The starting design is a 126-residue nanobody that sits against a largely helical surface of its target, a DUF4142 domain-containing protein from Hymenobacter.

Target sequence: MTYFPLLTLALLVAVPEVPTTAGPTAVEHYQQNPAETKFNRLGADMMAVVQRALSATNDAEAIATLQKEGAPLRQQAQQLRPTYAQWMAGLSSREKAGVRARLQNSSFATYFGTLETDPQLNNRLRSNPKLNQAVKDLLSTLDMRAK

Starting nanobody: QVQLVESGGGLVQPGGSLRLSCAASGFLFIFYRMNWVRQPPGKGLEWVSGIDADGFDETYADSVEGRFTIIRDNDKKMVYLQMTSLKTEDTAVYYCAKDKRRFSTSSRNLDYLESEGQGTQVTVSS

Modelled complex:
């Protein structure tokens, strides 16, 4: 009995299946499409920039960090967007659900959630609309739909 | 703080068209699946359509598939429901609803949704 659903076991769907007969260890591991790998790298880099920016108590300094270090990330997102969009369009619904499940479990998605749920971070962003906008502008680069 | 403001409803004849709008604010819009739900007269809420945060997965209730189109505009933080070939059974108050979960997968489960607006009335009548 593996760790399986941890604490969120009741979240989902019916209990899947009996495992197949015990065979050798799985022969292959899942390999991400290069577009997914690049997106995950972009998300992680974005997390690092936001963390560095918000480590400064001076909001003007935080904004400057977001703008300066965010610029190459925006360029990377722009370059990735058409490839990512084409890849996603070719996926089945099951494959898209897998991509989204991996995203939900990523460290950067978890961190970005704290911007809304952690009282200190949330209050800081609400108290300074320019800082809030700078964070929001950077995070918008994760929007992979064609513009 | 979540604010969802629906508009665009009205009275229309069967076979007609309407486009509903939802203006969203107070949350990181691009991280959330957005949905339309409706409440027909004297009935409970039913899910109509949803669109994932990345916009690549649009889903529809069987009763509206092929007639309704959900659209999101992440720059404007807007969600739309383009309705065509309207039928009398489409008469309802329509609500825009945010999935509570960040980056969620497609789900028709109303328990994951929150709606903050007053809705917009759509009446399909001769």
């Amino acid at each position: 009995m593996t760790y399986f659903p941890l604490l969120t076991l009741a979240l989902l769907v019916a209990v899947p299946e009996v495992p197949t007969t015990a065979g050798p260890t799985a022969v292959e591991h899942y390999q991400q499409n290069p577009a997914e790998t690049k997106f995950n790298r972009l998300g992680a880099d974005m997390m690092a920039v936001v963390q560095r920016a918000l480590s400064a108590t001076n909001d003007a300094e935080a904004i400057a960090t977001l703008q300066k270090e965010g610029a190459p990330l925006r360029q990377q997102a722009q370059q990735l967007r058409p490839t990512y969009a084409q890849w996603m369009a070719g996926l089945s619904s099951r494959e898209k659900a897998g991509v989204r499940a991996r995203l939900q479990n990523s460290s950067f998605a978890t961190y970005f959630g704290t911007l809304e749920t952690d009282p200190q971070l949330n209050n800081r962003l609400r108290s300074n609309p320019k800082l809030n906008q700078a964070v929001k502008d950077l995070l918008s680069t994760l929007d992979m739909r064609a513009k | 703080q979540v604010q969802l403001v629906e508009s665009g409803g009205g009275l229309v004849q069967p076979g007609g068209s309407l486009r509903l709008s939802c203006a969203a604010s107070g949350f990181l819009f691009i991280f959330y699946r957005m949905n339309w739900v409706r409440q027909p007269p004297g009935k409970g809420l039913e899910w109509v359509s949803g669109i994932d945060a990345d916009g690549f997965d649009e889903t529809y209730a069987d009763s509206v598939e092929g007639r309704f189109t959900i659209i999101r505009d992440n720059d404007k933080k807007m969600v739309y429901l383009q309705m065509t070939s309207l039928k009398t059974e489409d008469t309802a108050v329509y609500y825009c609803a945010k999935d509570k979960r960040r980056f969620s997968t497609s789900s028709r489960n109303l328990d994951y949704l929150e709606s903050e607006g007053q809705g917009t009335q759509v009446t399909v009548s001769s």

With each chain numbered sequentially, the binder rests F31 on target F112, L139 and L142, F56 on a patch including target A85, M88 and R145, and F103 on target L103, Q104 and A109. The binder's D52, D54 and D57 form salt bridges with target R100, while its Y32 hydrogen-bonds to target E116. Every structure and effect on binding here comes from a computer model's assessment of the interface, and none is measured.

Each step alters the reference, meaning the best design so far.

## Step 1: D57K and F103Y

Binder D57 pairs with target R100, and F103 lies against target L103, Q104 and A109. True or false: D57K with F103Y strengthens binding to the target.

False; predicted binding gets far weaker. No reliable pose emerges. Placing lysine beside a positive arginine may cause repulsion, though this step cannot separate the two changes.

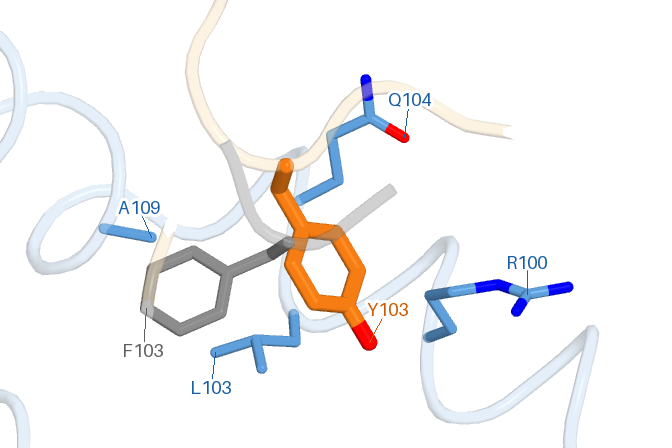
F103Y near target L103, Q104 and A109, with the old side chain gray, the new one orange and target residues blue. These views use one predicted model apiece and draw its polar contacts as dashes; the text counts only contacts that most of the models share.

## Step 2: F31Y

Binder F31 nestles against target F112, L139 and L142. Will F31Y let the binder engage the target more strongly?

No, far less strongly in the prediction, which cannot place the binder with confidence. Tyrosine adds only a hydroxyl, so this greasy patch probably lacks room or a hydrogen-bond partner for it.

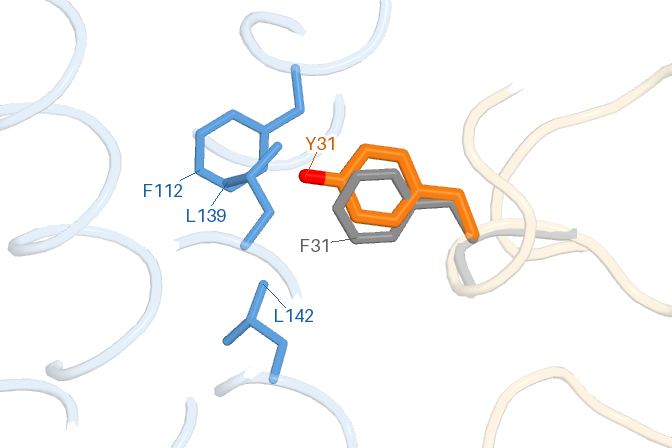
F31Y overlaid on the reference pose, beside target F112, L139 and L142.

## Step 3: R102L

Binder R102 touches target G113 and makes a backbone hydrogen bond to target Q104. What happens to binding in the R102L variant?

It is predicted to go down. The pose is too uncertain to explain why, although short, branched leucine may fit where a long, flexible side chain lay only awkwardly.

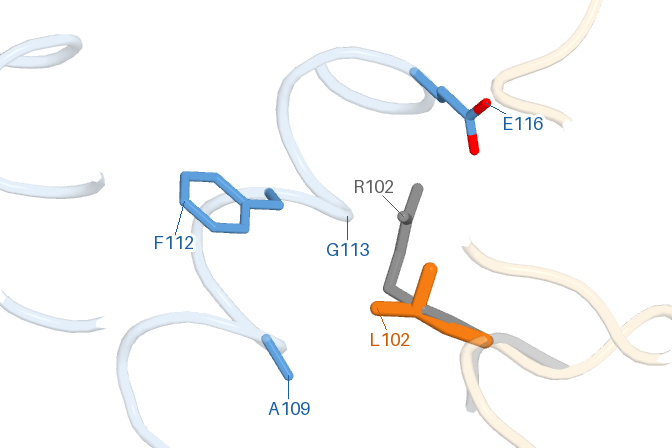
R102L overlaid on the reference pose, near target A109, F112, G113 and E116.

## Step 4: T105P

Binder T105 rests on target A97. Could T105P give the binder a tighter hold on the target?

Yes, the modelled hold is tighter, and this variant becomes the reference. Proline touches both A97 and R100 of the target. Elsewhere, binder L28 reaches target L139 and binder G55 gains a backbone hydrogen bond to target R145, while binder D57 and D75 lose salt bridges to target R100 and K147, respectively. Proline restricts the backbone and may steady the loop in a useful shape.

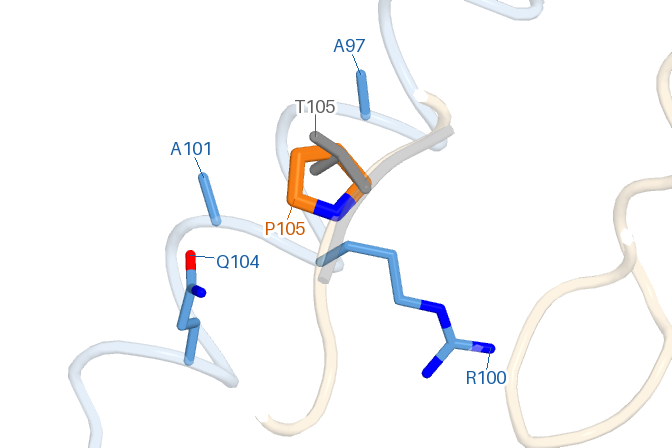
T105P beside target A97, R100, A101 and Q104.

## Step 5: R102W

Binder R102 now contacts only target G113. True or false: R102W strengthens binding to the target.

False; computed binding gets weaker. Tryptophan covers target A109, F112 and G113, but binder F31 loses target F112 and binder F103 loses target Q104. The bulky ring seems to gain its contacts at its neighbors' expense.

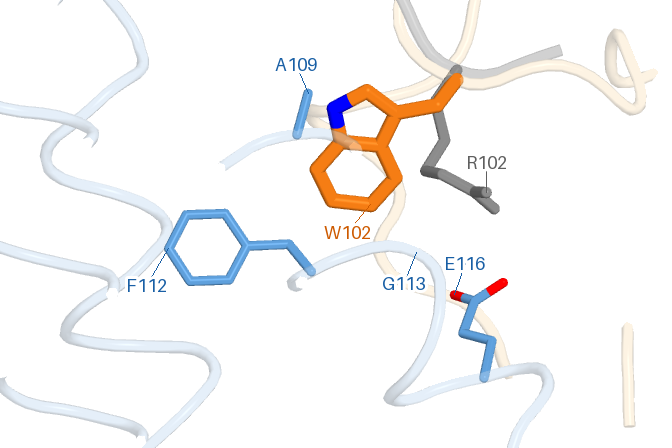
R102W with target A109, F112, G113 and E116.

## Step 6: Y32I and F103R

Binder Y32 lies against target E116 and hydrogen-bonds to it, while F103 covers target L103, Q104 and A109. Will Y32I with F103R let the binder engage the target more strongly?

No, it is expected to engage far less strongly, and no dependable pose is found. Isoleucine cannot supply the hydrogen bond, and arginine brings charge to a mostly nonpolar patch. Either or both could be responsible.

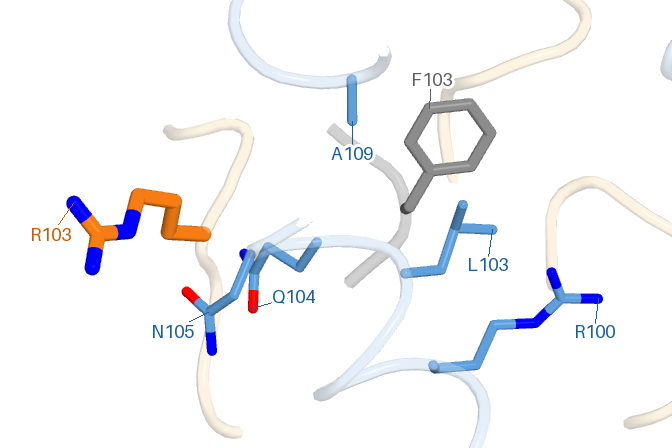
F103R overlaid on the reference pose, near target L103, Q104 and A109.

## Step 7: R102M and F103Y

Binder R102 touches target G113, and F103 meets target L103, Q104 and A109. What happens to binding in the variant with R102M and F103Y?

It is predicted to go up, and both changes join T105P in the reference. The pose shifts, with methionine spanning target A109, F112 and G113 and tyrosine keeping the old ring's partners. Flexible methionine may fit where leucine and tryptophan do not, but neither change can be credited alone. The tolerance of F103Y here makes D57K the likelier culprit in step 1.

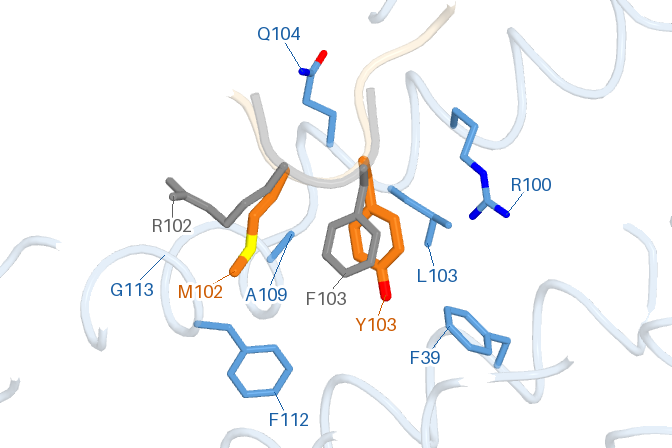
R102M and F103Y among target L103, Q104, A109, F112 and G113.

## Step 8: Y103L

Binder Y103 sits on target L103, Q104 and A109. Could Y103L give the binder a tighter hold on the target?

No, the predicted hold is far looser. The new leucine keeps target L103 and Q104 but misses A109, and the binder shifts. Its F31 loses target L139, and its F56 loses target Y84 and M144. An aromatic ring here may help seat the whole interface.

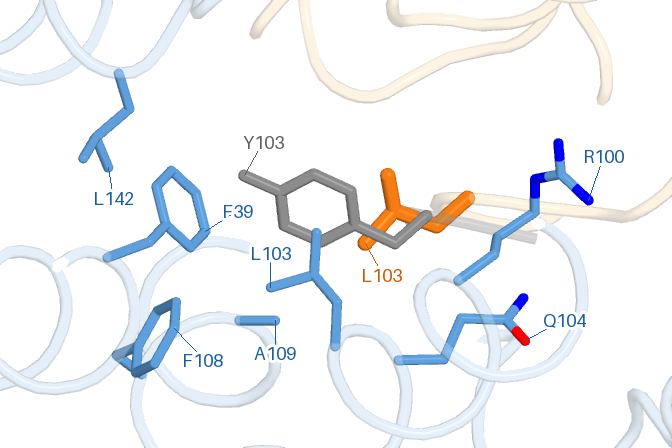
Y103L with target L103, Q104, A109 and surrounding residues.

## Step 9: Y32K and D57L

Binder Y32 hydrogen-bonds to target E116, and D57 now leans on target K96. True or false: Y32K with D57L strengthens binding to the target.

False; modelled binding is essentially unchanged, so the reference stays. Lysine forms a salt bridge with target E116, and leucine contacts target S93, K96 and A97. Each may be a fair substitute, or a gain from one may cancel a loss from the other.

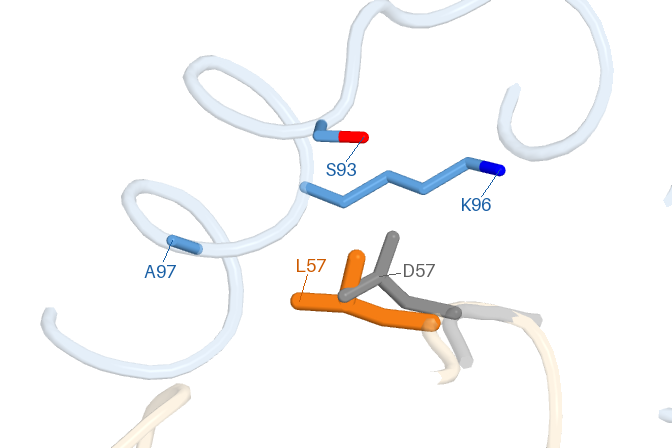
D57L beside target S93, K96 and A97.

## Step 10: F31L

The ring of binder F31 contacts target F112, L139 and L142. Will F31L let the binder engage the target more strongly?

No, less strongly, as computed. Leucine only grazes target F112 and L142, although binder I30 picks up target L139. Together with F31Y, this suggests the patch prefers a side chain that is both large and wholly nonpolar.

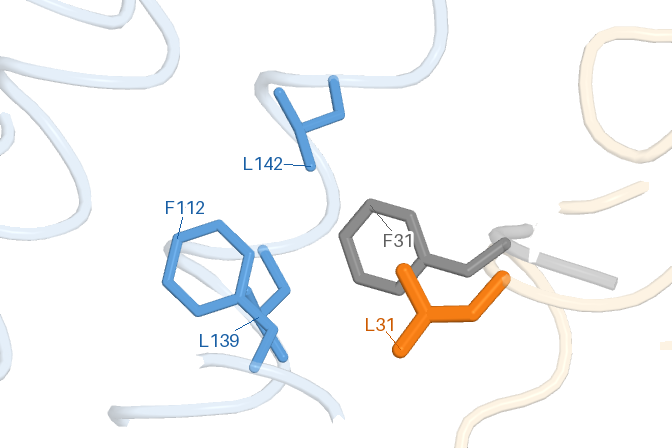
F31L facing target F112, L139 and L142.

## Step 11: I30E

Binder I30 rests against target S140. What happens to binding in the I30E variant?

It is expected to go down. Glutamate makes only glancing contact with target S140 and D143. Lost packing and a negative charge near the target's acidic D143 are plausible causes.

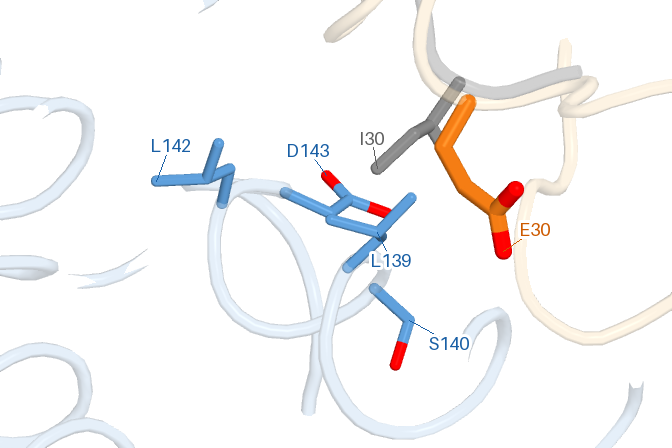
I30E near target L139, S140, L142 and D143.

## Step 12: I30Q

The reference still has I30 against target S140. Could I30Q give the binder a tighter hold on the target?

No, the predicted hold stays similar, and isoleucine is kept. Glutamine hydrogen-bonds to the backbone of target L139, perhaps making up for lost packing. Because it is close to glutamate in size, the previous result probably reflects charge or the missing hydrogen-bond donor.

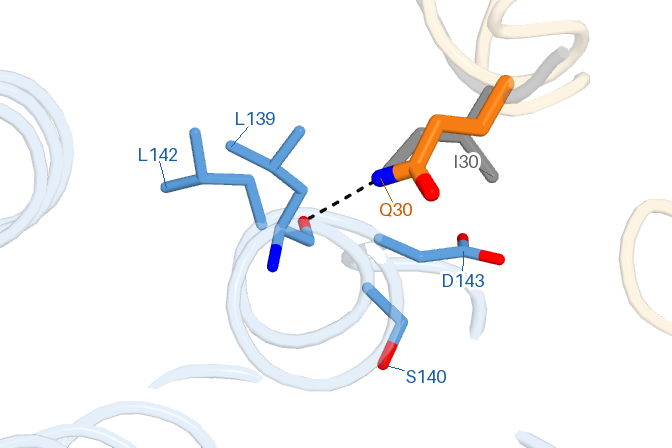
I30Q near target L139, S140, L142 and D143.

## Step 13: D52E

Binder D52 forms a salt bridge with target R100. True or false: D52E strengthens binding to the target.

True, predicted binding improves, and D52E enters the reference. Glutamate lies against target R100 without that salt bridge. As the pose shifts, binder D57 gains a salt bridge to target K96 and binder R101 reaches target Q104, while binder F56 loses target M144. The benefit may come from the longer side chain resettling its neighbors.

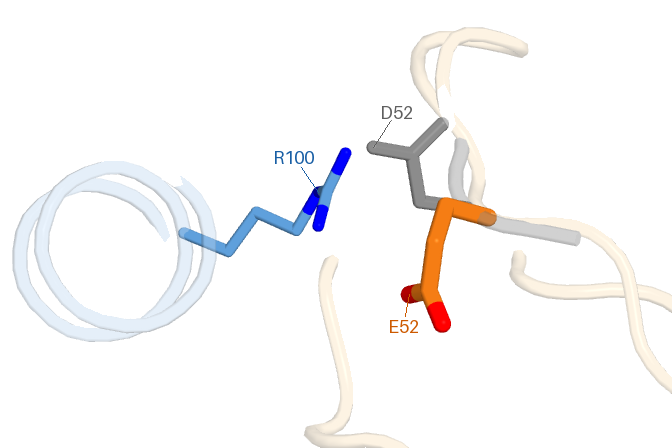
D52E beside target R100.

## Step 14: D57Q and M102Y

Binder D57 now forms salt bridges with target K96 and R100, and M102 lies on target F112 and G113. Will D57Q with M102Y let the binder engage the target more strongly?

No, far less strongly in the model. Glutamine hydrogen-bonds to target S93 and R100, and tyrosine to the backbone of target A109 and G113. However, the salt bridges from position 57 disappear, and in the shifted pose binder I30 leaves target S140, L142 and D143. The new hydrogen bonds apparently fail to repay these losses, though the blame cannot be assigned to one change.

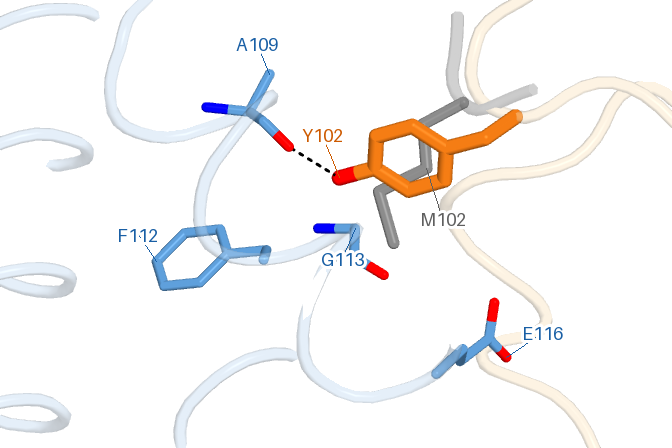
M102Y with target A109, F112, G113 and E116.

## Step 15: Y32F and R101K

Binder Y32 hydrogen-bonds to target E116, and R101 rests on target Q104. What happens to binding in the variant with Y32F and R101K?

It is predicted to go down. The pose moves, phenylalanine touches target E116 without a hydrogen bond, and the shorter lysine scarcely reaches target Q104. Either loss could account for the decline.

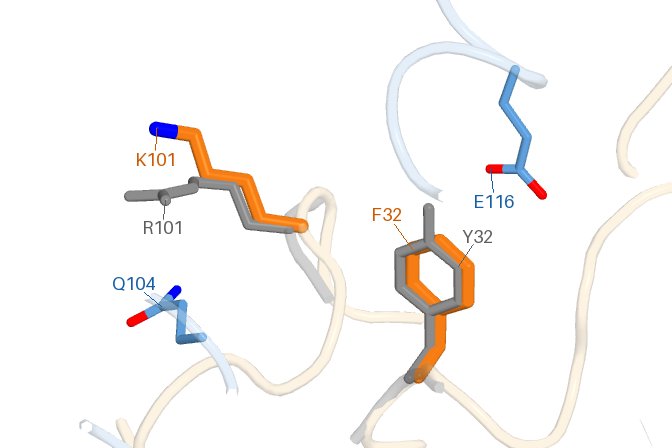
Y32F and R101K with target E116 and Q104.

## The resulting design

The best design overall is the reference from step 13, carrying D52E, R102M, F103Y and T105P. It is predicted to bind far better than the start, with a confidently modelled interface.

Final nanobody: QVQLVESGGGLVQPGGSLRLSCAASGFLFIFYRMNWVRQPPGKGLEWVSGIEADGFDETYADSVEGRFTIIRDNDKKMVYLQMTSLKTEDTAVYYCAKDKRMYSPSSRNLDYLESEGQGTQVTVSS

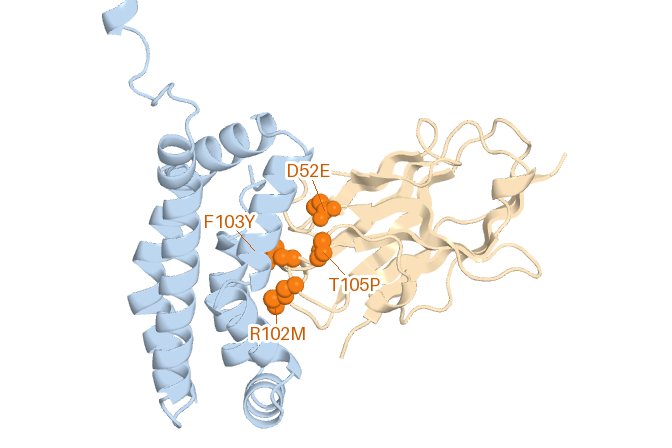
The whole final complex, with the target pale blue, the binder pale orange and side chains that differ from the start as orange spheres.

The predictions favor aromatic anchors on the binder: phenylalanine at 31 against target F112, L139 and L142, and tyrosine or phenylalanine at 103 against target L103, Q104 and A109. They also favor methionine at binder position 102, tested together with Y103, and proline at 105. Binder F56 supplies another aromatic contact, though no step tests it.

Around these anchors, the favored binder presents acidic E52, D54 and D57 toward target R100 and K96, although leucine at 57 is tolerated in one paired change. Binder position 32 appears to suit a hydrogen-bond donor or positive charge facing target E116, and position 30 an uncharged side chain such as isoleucine or glutamine.

On the binder, the predictions disfavor glutamate at 30, tyrosine or leucine at 31, leucine or tryptophan at 102, and leucine at 103. Lysine at 57 and arginine at 103 also look unfavorable, though that evidence comes only from paired changes.